User: An aspartate, set in a loop between a serine and a second aspartate, marks this site on a TLDc domain-containing protein from Bdelloidea. The binder is a nanobody.

Target sequence: MRGGTLLCADYQMKLNDFYGNARQKWKLIYKGTEDGFSGEDFHRCSDNEGPTMTIIQTKDDNYLFGGYSEISWKRDGYFRRDPAAFLFTLTNAHGIQPTKFFKNSDDTFSVGHTKNSGPYFGGVVQDEKHLCDFRICNNAHILQGSTSDFPTAYIDTTEKGERLFAGEKNFLVEEIEVYKLEDEDKEEAQNEDEETLENKDEDEAENEDEDGSDR

Starting nanobody: EVQLVESGGGLVQPGGSLRLSCAASGFTFSDNSAGWFRQAPGQEREFVAWIYSGSGITYYSDSAKGRFTISRDNAKNTVYLQMNSLKPEDTGVYFCAKVQLSLETLKYYLSWGQGTQVTVSS

Here is the predicted structure of the unmutated complex.
């Protein structure tokens, strides 16, 4: 994962294993200590960037957890379904090894596209109550609004509940990193002096190498 | 009210196959995502496979990928786990699970069956 500081090589390999592609490349697009910890800062950097991996480090104990969202972040105020989303813990208060948590259903909300807070994973919205698997509040480095009601939309295979991710229900954040998918194979392989292999007509397909130069 | 009953466990040699079944009463699997977990002696219960109620999308643990297949039969209100190429490390009690909403807390938990024993040994 290029550009961040939270993940050692072993954890980067674990996250790619959870993602399902050991060779997947990722690019840092948001880092709280560099870009700011407001919900506006998170959305400015992270919205409309396609699939993302979000990493949270807790204050003081430095536990590492996060989530994958296949749909782009937005700030339109809606909760969204994303059956491909998952959560994870890398380090926690319980000594549990790195673990991936799948969605419990394709009909539950996977993420919240809140207007004024950071990453929001989960949850249940009923009778004005909003429960989340975890959410990162506005200015989470100094405000105690970040919380977990785990499990709500993701399967808790550890049975530690809301204390799994941060060791406590409410927590402060030391760092947030958000990464986007990078299609490295096509961008790195350009200009191999390779002609198109099809006859005269097809050889102009040396690739439209840049189908996604815009990421 | 809600019951999950597993069956199909047994003793099998390495490389063999078993098909586990989980029959539901008090709800329908077509409305509920469900799956399988297992627990070896002295170990924590671990995820094996999951199937979503709506889309039918499936997920597998790394140890299950390529060898196990989860499916469901809505007419029989049953979820299956086909286990092929079984190994001694697959030995354990296999539990069926489904998502359960707690009306008191508004959280989604797992409801469990009683389990069925799978033993893979020569």
């Amino acid at each position: 994962m290029r550009g961040g500081t939270l993940l050692c090589a072993d954890y980067q390999m674990k996250l790619n294993d959870f993602y399902g592609n050991a060779r997947q490349k990722w690019k840092l697009i948001y880092k709280g200590t560099e870009d700011g910890f407001s919900g506006e800062d998170f959305h400015r950097c992270s919205d409309n960037e396609g699939p993302t991996m979000t990493i949270i480090q807790t204050k003081d104990d430095n536990y590492l957890f996060g989530g994958y969202s296949e749909i782009s972040w937005k700030r339109d105020g809606y909760f969204r379904r994303d059956p491909a989303a998952f959560l994870f813990t890398l380090t926690n208060a319980h000594g549990i090894q790195p673990t991936k948590f799948f969605k419990n259903s394709d009909d539950t909300f996977s993420v919240g596209h809140t207007k004024n807070s950071g990453p929001y994973f989960g949850g249940v919205v009923q009778d004005e109550k909003h429960l989340c698997d975890f959410r990162i509040c506005n200015n989470a480095h100094i405000l105690q609004g970040s919380t977990s009601d785990f499990p709500t939309a993701y399967i808790d295979t550890t049975e530690k509940g809301e204390r799994l991710f941060a060791g406590e229900k409410n927590f402060l954040v030391e760092e947030i990193e958000v990464y986007k998918l990078e299609d490295e194979d096509k961008e790195e392989a350009q200009n191999e002096d390779e002609e198109t292999l099809e006859n005269k007509d097809e050889d102009e397909a040396e690739n439209e190498d840049e189908d996604g130069s815009d990421r | 009210e809600v019951q999950l009953v597993e069956s199909g466990g047994g003793l099998v040699q390495p490389g063999g196959s078993l098909r586990l079944s989980c029959a539901a009463s008090g709800f329908t699997f077509s409305d509920n995502s469900a799956g399988w977990f297992r627990q070896a002696p002295g170990q924590e219960r671990e995820f094996v496979a999951w199937i979503y109620s709506g889309s039918g999308i499936t997920y597998y643990s790394d140890s299950a990928k390529g060898r196990f297949t989860i499916s469901r039969d809505n007419a029989k209100n049953t979820v299956y786990l086909q286990m092929n190429s079984l190994k001694p490390e697959d030995t354990g009690v296999y539990f069926c699970a489904k998502v359960q909403l707690s009306l008191e807390t508004l959280k989604y938990y797992l409801s469990w069956g009683q389990g069925t024993q799978v033993t893979v040994s020569s």

How should I read the comparisons?

Model: Every structure and outcome here is computed, and none is measured. Each candidate mutates the template, meaning the best nanobody so far, and is judged against it.

User: What does p.Leu110Ile do in CDR3?

Model: It is predicted to be harmful. The binder's Leu110 rests against target Ile155, whereas the isoleucine candidate cannot be placed reliably. The two side chains are equal in size, so shape may be what matters.

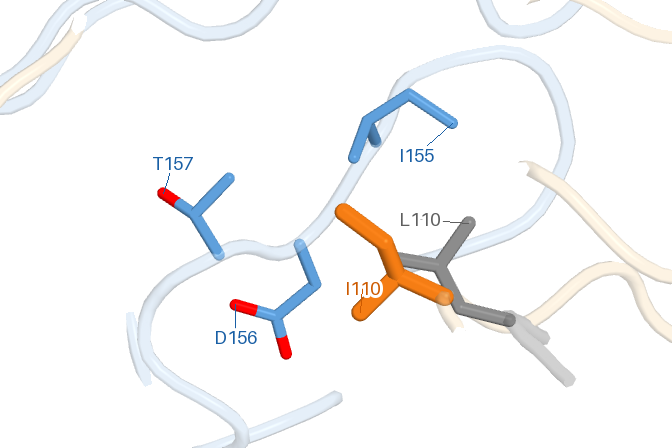
The p.Leu110Ile mutation, old side chain gray and new one orange, with target Ile155, Asp156 and Thr157 in blue. The close-ups each come from a single predicted structure, whose polar contacts are dashed; the text counts only contacts that most of the models share.

User: And p.Ser53His, in CDR2?

Model: It is predicted to be harmless but no improvement, so the template stays. Serine only grazes target Ser105, Asp106 and Asp107. Histidine forms a hydrogen bond to Asp107, with no evident benefit.

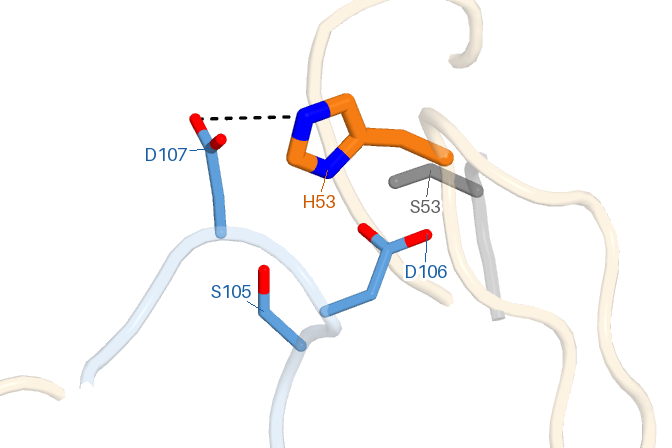
The p.Ser53His mutation beside target Ser105, Asp106 and Asp107.

User: How does p.Lys107Tyr fare in CDR3?

Model: This candidate is predicted to bind worse. The lysine lies against target Asp149, hydrogen-bonds to its backbone and forms a salt bridge with target Glu162. With tyrosine the binding mode is uncertain, plausibly because this acidic patch loses its positive partner.

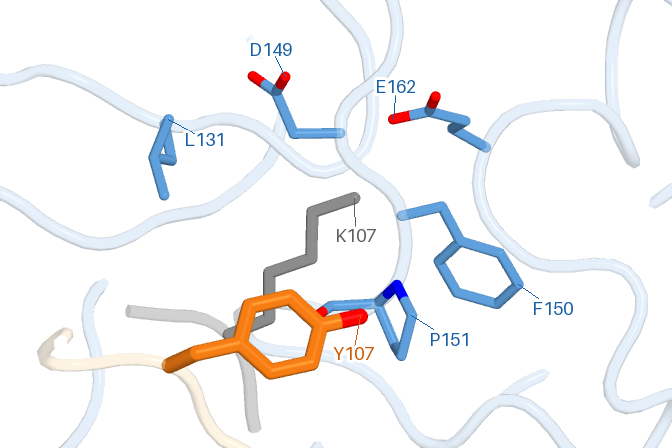
The p.Lys107Tyr candidate laid onto the template's pose, with target Leu131, Asp149, Pro151 and Glu162.

User: What about p.Tyr59Ser in CDR2?

Model: Worse binding is predicted. The tyrosine hydrogen-bonds to the backbone of target Pro83 and leans on target Phe102. Serine is probably too short for either role, and no dependable complex emerges.

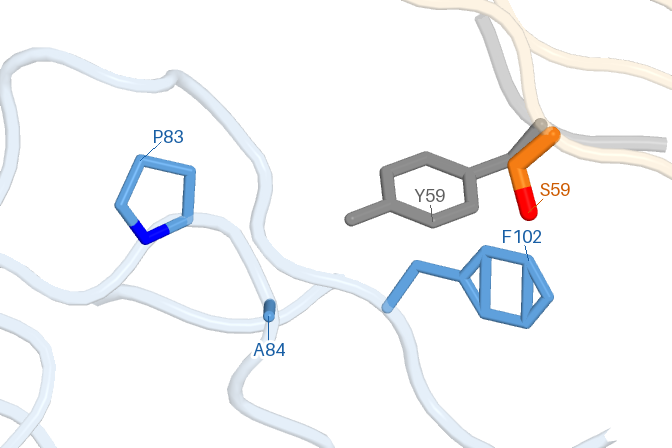
The p.Tyr59Ser mutation near target Pro83, Ala84 and Phe102.

User: And p.Tyr52Glu, also in CDR2?

Model: That mutation is predicted to be harmful. The tyrosine hydrogen-bonds to the target backbone at Pro83 and Lys103 and lies along Lys103, Ser105 and Asp106. The glutamate candidate has no convincing placement, perhaps because Asp106 repels its charge.

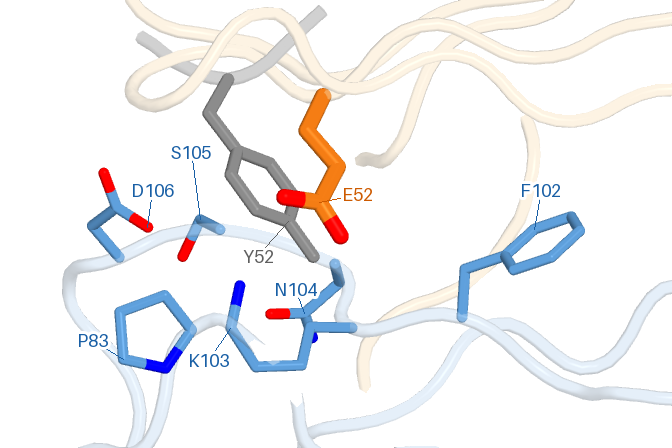
The p.Tyr52Glu mutation with target Pro83 and Phe102 through Asp106.

User: What happens with p.Trp50Gln in the same CDR?

Model: The nanobody is predicted to bind worse. Tryptophan presses against target Ile155, while glutamine leaves the docking unresolved. The loss of a broad nonpolar surface is a likely cause.

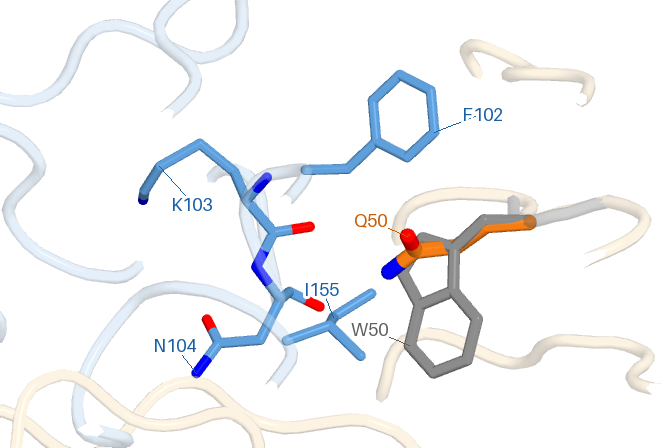
The p.Trp50Gln candidate laid onto the template's pose, with target Phe102, Lys103, Asn104 and Ile155.

User: How about p.Ser33Tyr in CDR1?

Model: The predicted effect is harmful. Serine hydrogen-bonds to the backbone of target Asn104, and tyrosine yields no trustworthy arrangement. A bulky ring may not fit so close to the target's main chain.

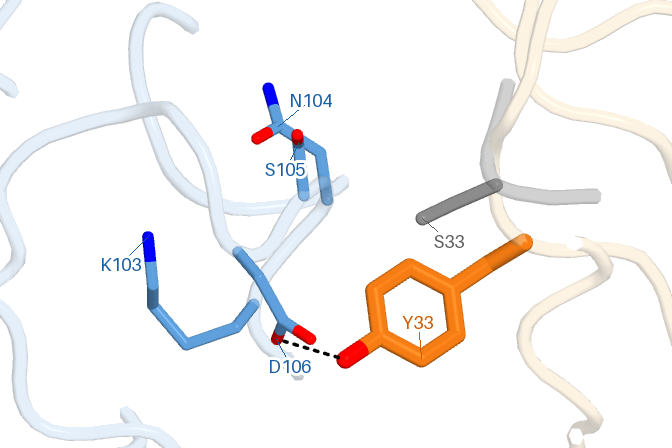
The p.Ser33Tyr mutation beside target Lys103 through Asp106.

User: What does p.Gly54Lys do in CDR2?

Model: It is predicted to be helpful, and this candidate becomes the template. Glycine scarcely reaches target Asp106, whereas lysine lies against target Asp107. A long, positive side chain plausibly suits this acidic stretch of loop.

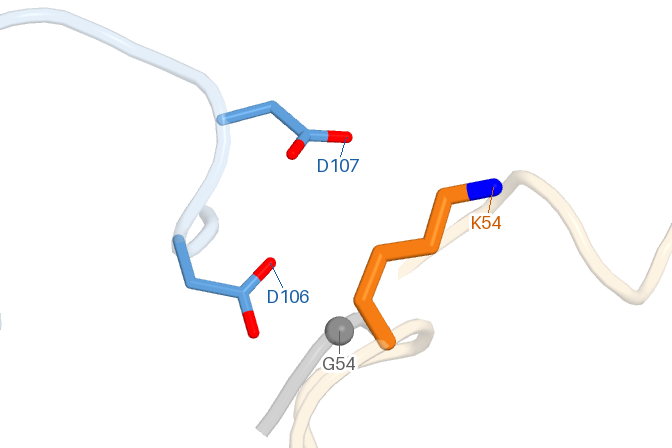
The p.Gly54Lys mutation with target Asp106 and Asp107.

User: And p.Lys107Arg, back in CDR3?

Model: Predicted binding is about the same, so the template keeps lysine. Arginine preserves the contact with target Asp149 and the salt bridge to Glu162. It adds a salt bridge to Asp149, a hydrogen bond to that residue's backbone and contact with target Pro151, while binder Leu106 meets target Leu131. However, it also approaches the target's positive Lys169, which may offset those gains.

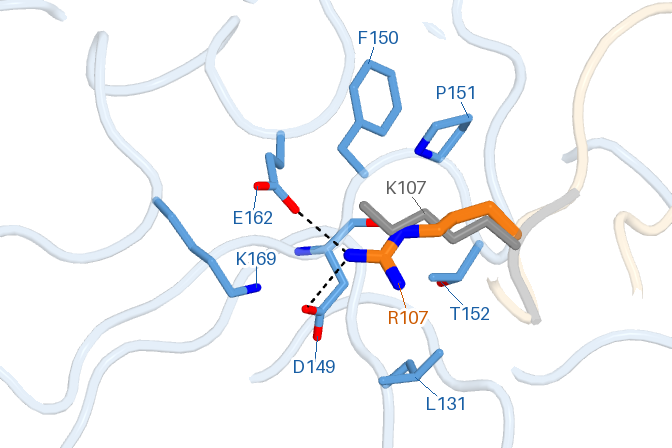
The p.Lys107Arg mutation among target Leu131, Asp149, Pro151, Glu162 and Lys169.

User: How does p.Tyr52Asn fare in CDR2?

Model: It is predicted to be harmless, with no gain, and is not carried forward. In this template the tyrosine hydrogen-bonds to the backbone of target Lys103 and covers Lys103 through Asp106. Asparagine only brushes that stretch, while binder Lys54 gains a backbone hydrogen bond to target Asp106. The ring therefore seems dispensable here.

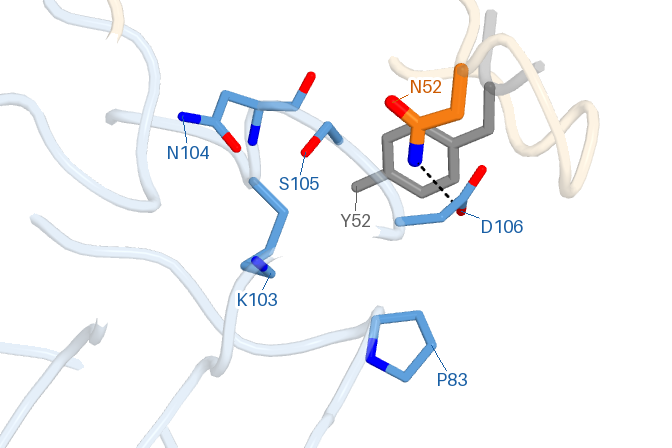
The p.Tyr52Asn mutation with target Pro83 and Lys103 through Asp106.

User: What about p.Ser53Asp, next door?

Model: This candidate is predicted to bind better and takes over as the template. The serine has no steady contact here, whereas aspartate hydrogen-bonds to target Ser105. It also sits near the like charge of target Asp106, so the contacts explain the gain only in part.

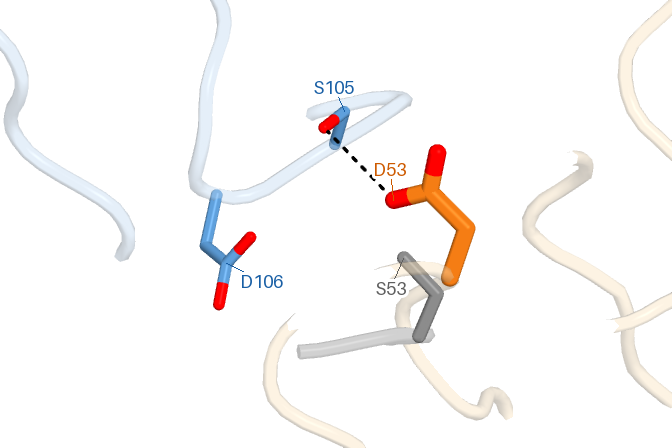
The p.Ser53Asp mutation beside target Ser105 and Asp106.

User: And p.Ser55Lys, further along CDR2?

Model: It is predicted to be harmful. Serine hydrogen-bonds to target Asp106, which lysine hardly contacts. A short, well-placed hydroxyl appears to be worth more here than an opposite charge on a long, flexible chain.

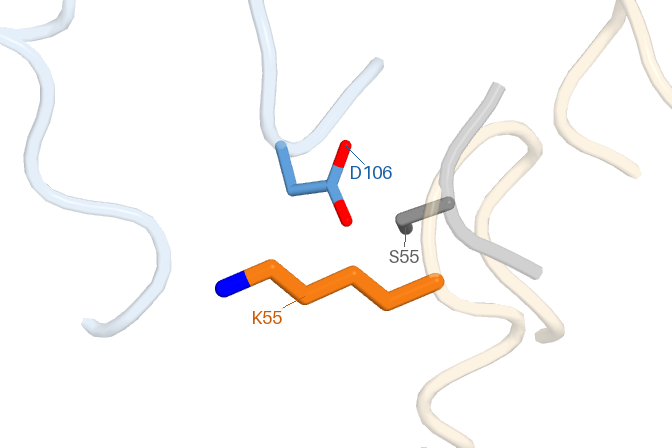
The p.Ser55Lys mutation next to target Asp106.

User: What happens with p.Lys107Asn in CDR3?

Model: Binding is predicted to be far worse. The lysine rests on target Asp149 and Pro151 and pairs with Glu162, but the asparagine candidate cannot be positioned with confidence. Taken with the tyrosine and arginine results, this suggests the position needs a long, positively charged side chain.

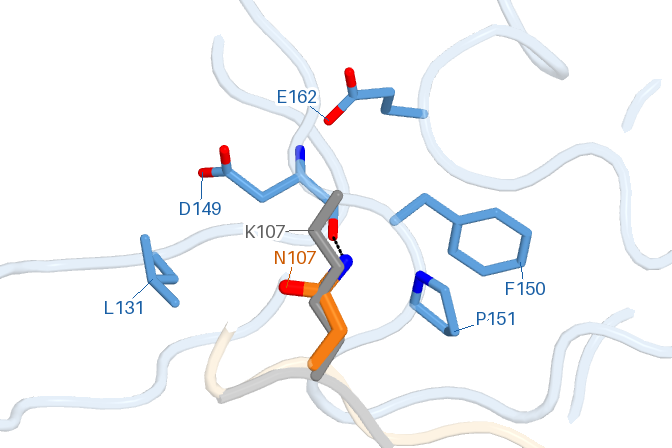
The p.Lys107Asn mutation with target Leu131, Asp149, Pro151 and Glu162.

User: How about p.Asp53Asn in CDR2?

Model: The candidate is predicted to bind worse, so aspartate stays. Asparagine keeps the hydrogen bond to target Ser105, adds one to target Asp107 and removes the like charge near Asp106. All of that looks favorable, so the contacts do not explain the result.

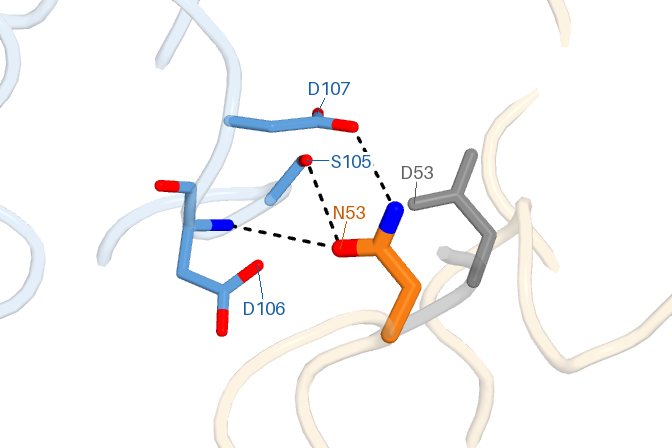
The p.Asp53Asn mutation beside target Ser105, Asp106 and Asp107.

User: What does p.Leu110Phe do in CDR3?

Model: A harmful effect is predicted. Leucine touches target Ile155, and phenylalanine extends to Asp156 and Glu159 too. Elsewhere, binder Phe47 meets target Thr157 and binder Lys54 meets target Asp106. But binder Tyr52 loses target Asn104 and Ser105, binder Tyr109 loses target Pro151, and binder Asp53 nears the like charge of target Asp107. The larger ring may shift how the whole nanobody sits.

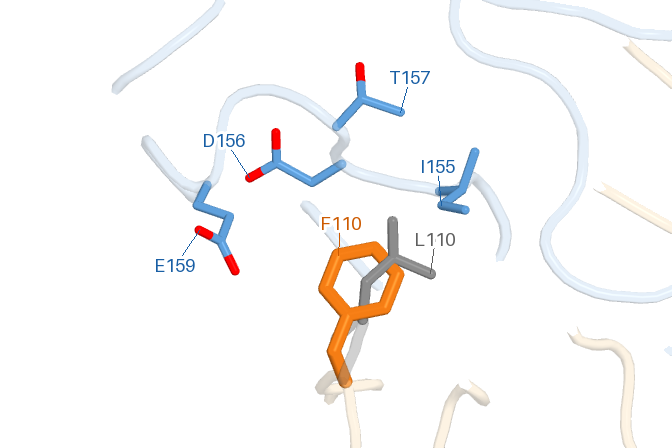
The p.Leu110Phe mutation with target Ile155, Asp156, Thr157 and Glu159.

User: And p.Tyr52Leu in CDR2?

Model: This candidate is predicted to bind far better and becomes the template. Leucine stays against target Ser105 and Asp106, giving up tyrosine's contact with Asn104 and its hydrogen bond to the Lys103 backbone. Binder Asp53 trades its bond to target Ser105 for one to the Asp106 backbone, and comes near the like-charged Asp107. Binder Lys54 settles against target Asp106, while binder Trp50 loses target Phe102. A compact nonpolar side chain may let CDR2 fit the loop more closely.

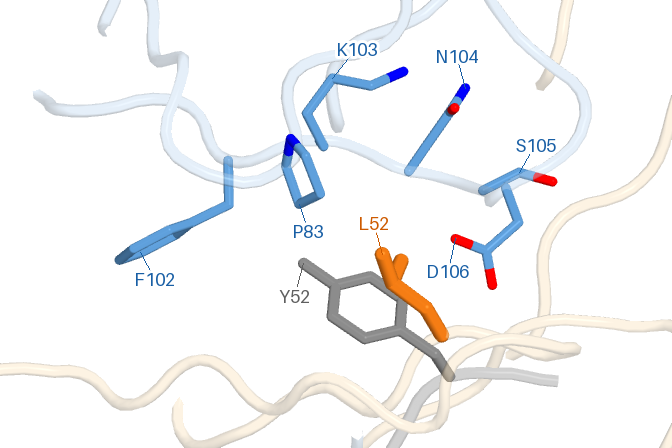
The p.Tyr52Leu mutation with target Pro83 and Phe102 through Asp106.

User: Which design is best overall?

Model: The nanobody carrying p.Tyr52Leu + p.Ser53Asp + p.Gly54Lys, which is predicted to bind far better than the start and has a confidently modelled interface.

Its sequence: EVQLVESGGGLVQPGGSLRLSCAASGFTFSDNSAGWFRQAPGQEREFVAWILDKSGITYYSDSAKGRFTISRDNAKNTVYLQMNSLKPEDTGVYFCAKVQLSLETLKYYLSWGQGTQVTVSS

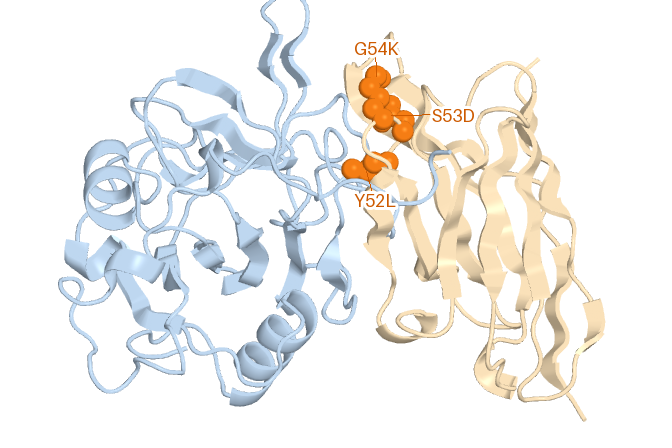
The whole final complex, target pale blue and binder pale orange, with side chains that differ from the start as orange spheres.

User: So what does this target want from a binder?

Model: The predictions favor a CDR2 fitted around the target's Asp106 loop. On the binder, that means a compact nonpolar leucine at 52, aspartate at 53 bonding to the target backbone, lysine at 54 forming a salt bridge with target Asp107, and a small serine at 55 bonding to target Asp106.

They also favor keeping the binder's small Ser33 against the backbone of target Asn104, its aromatic Tyr59 on target Pro83 and Phe102, and its nonpolar Trp50 and Leu110 on target Ile155. Binder position 107 does best with lysine or arginine facing target Asp149 and Glu162. The binder's Phe37, Phe47, Tyr108 and Tyr109 also line the interface, though no candidate tests them.

The choices to avoid on the binder are an uncharged residue at 107, glutamate at 52, asparagine at 53, lysine at 55, bulk at 33, loss of the rings at 50 and 59, and isoleucine or phenylalanine at 110. Although the site is rich in acidic residues, the predictions reward positive charge only at particular positions, and extra contacts alone do not ensure better predicted binding.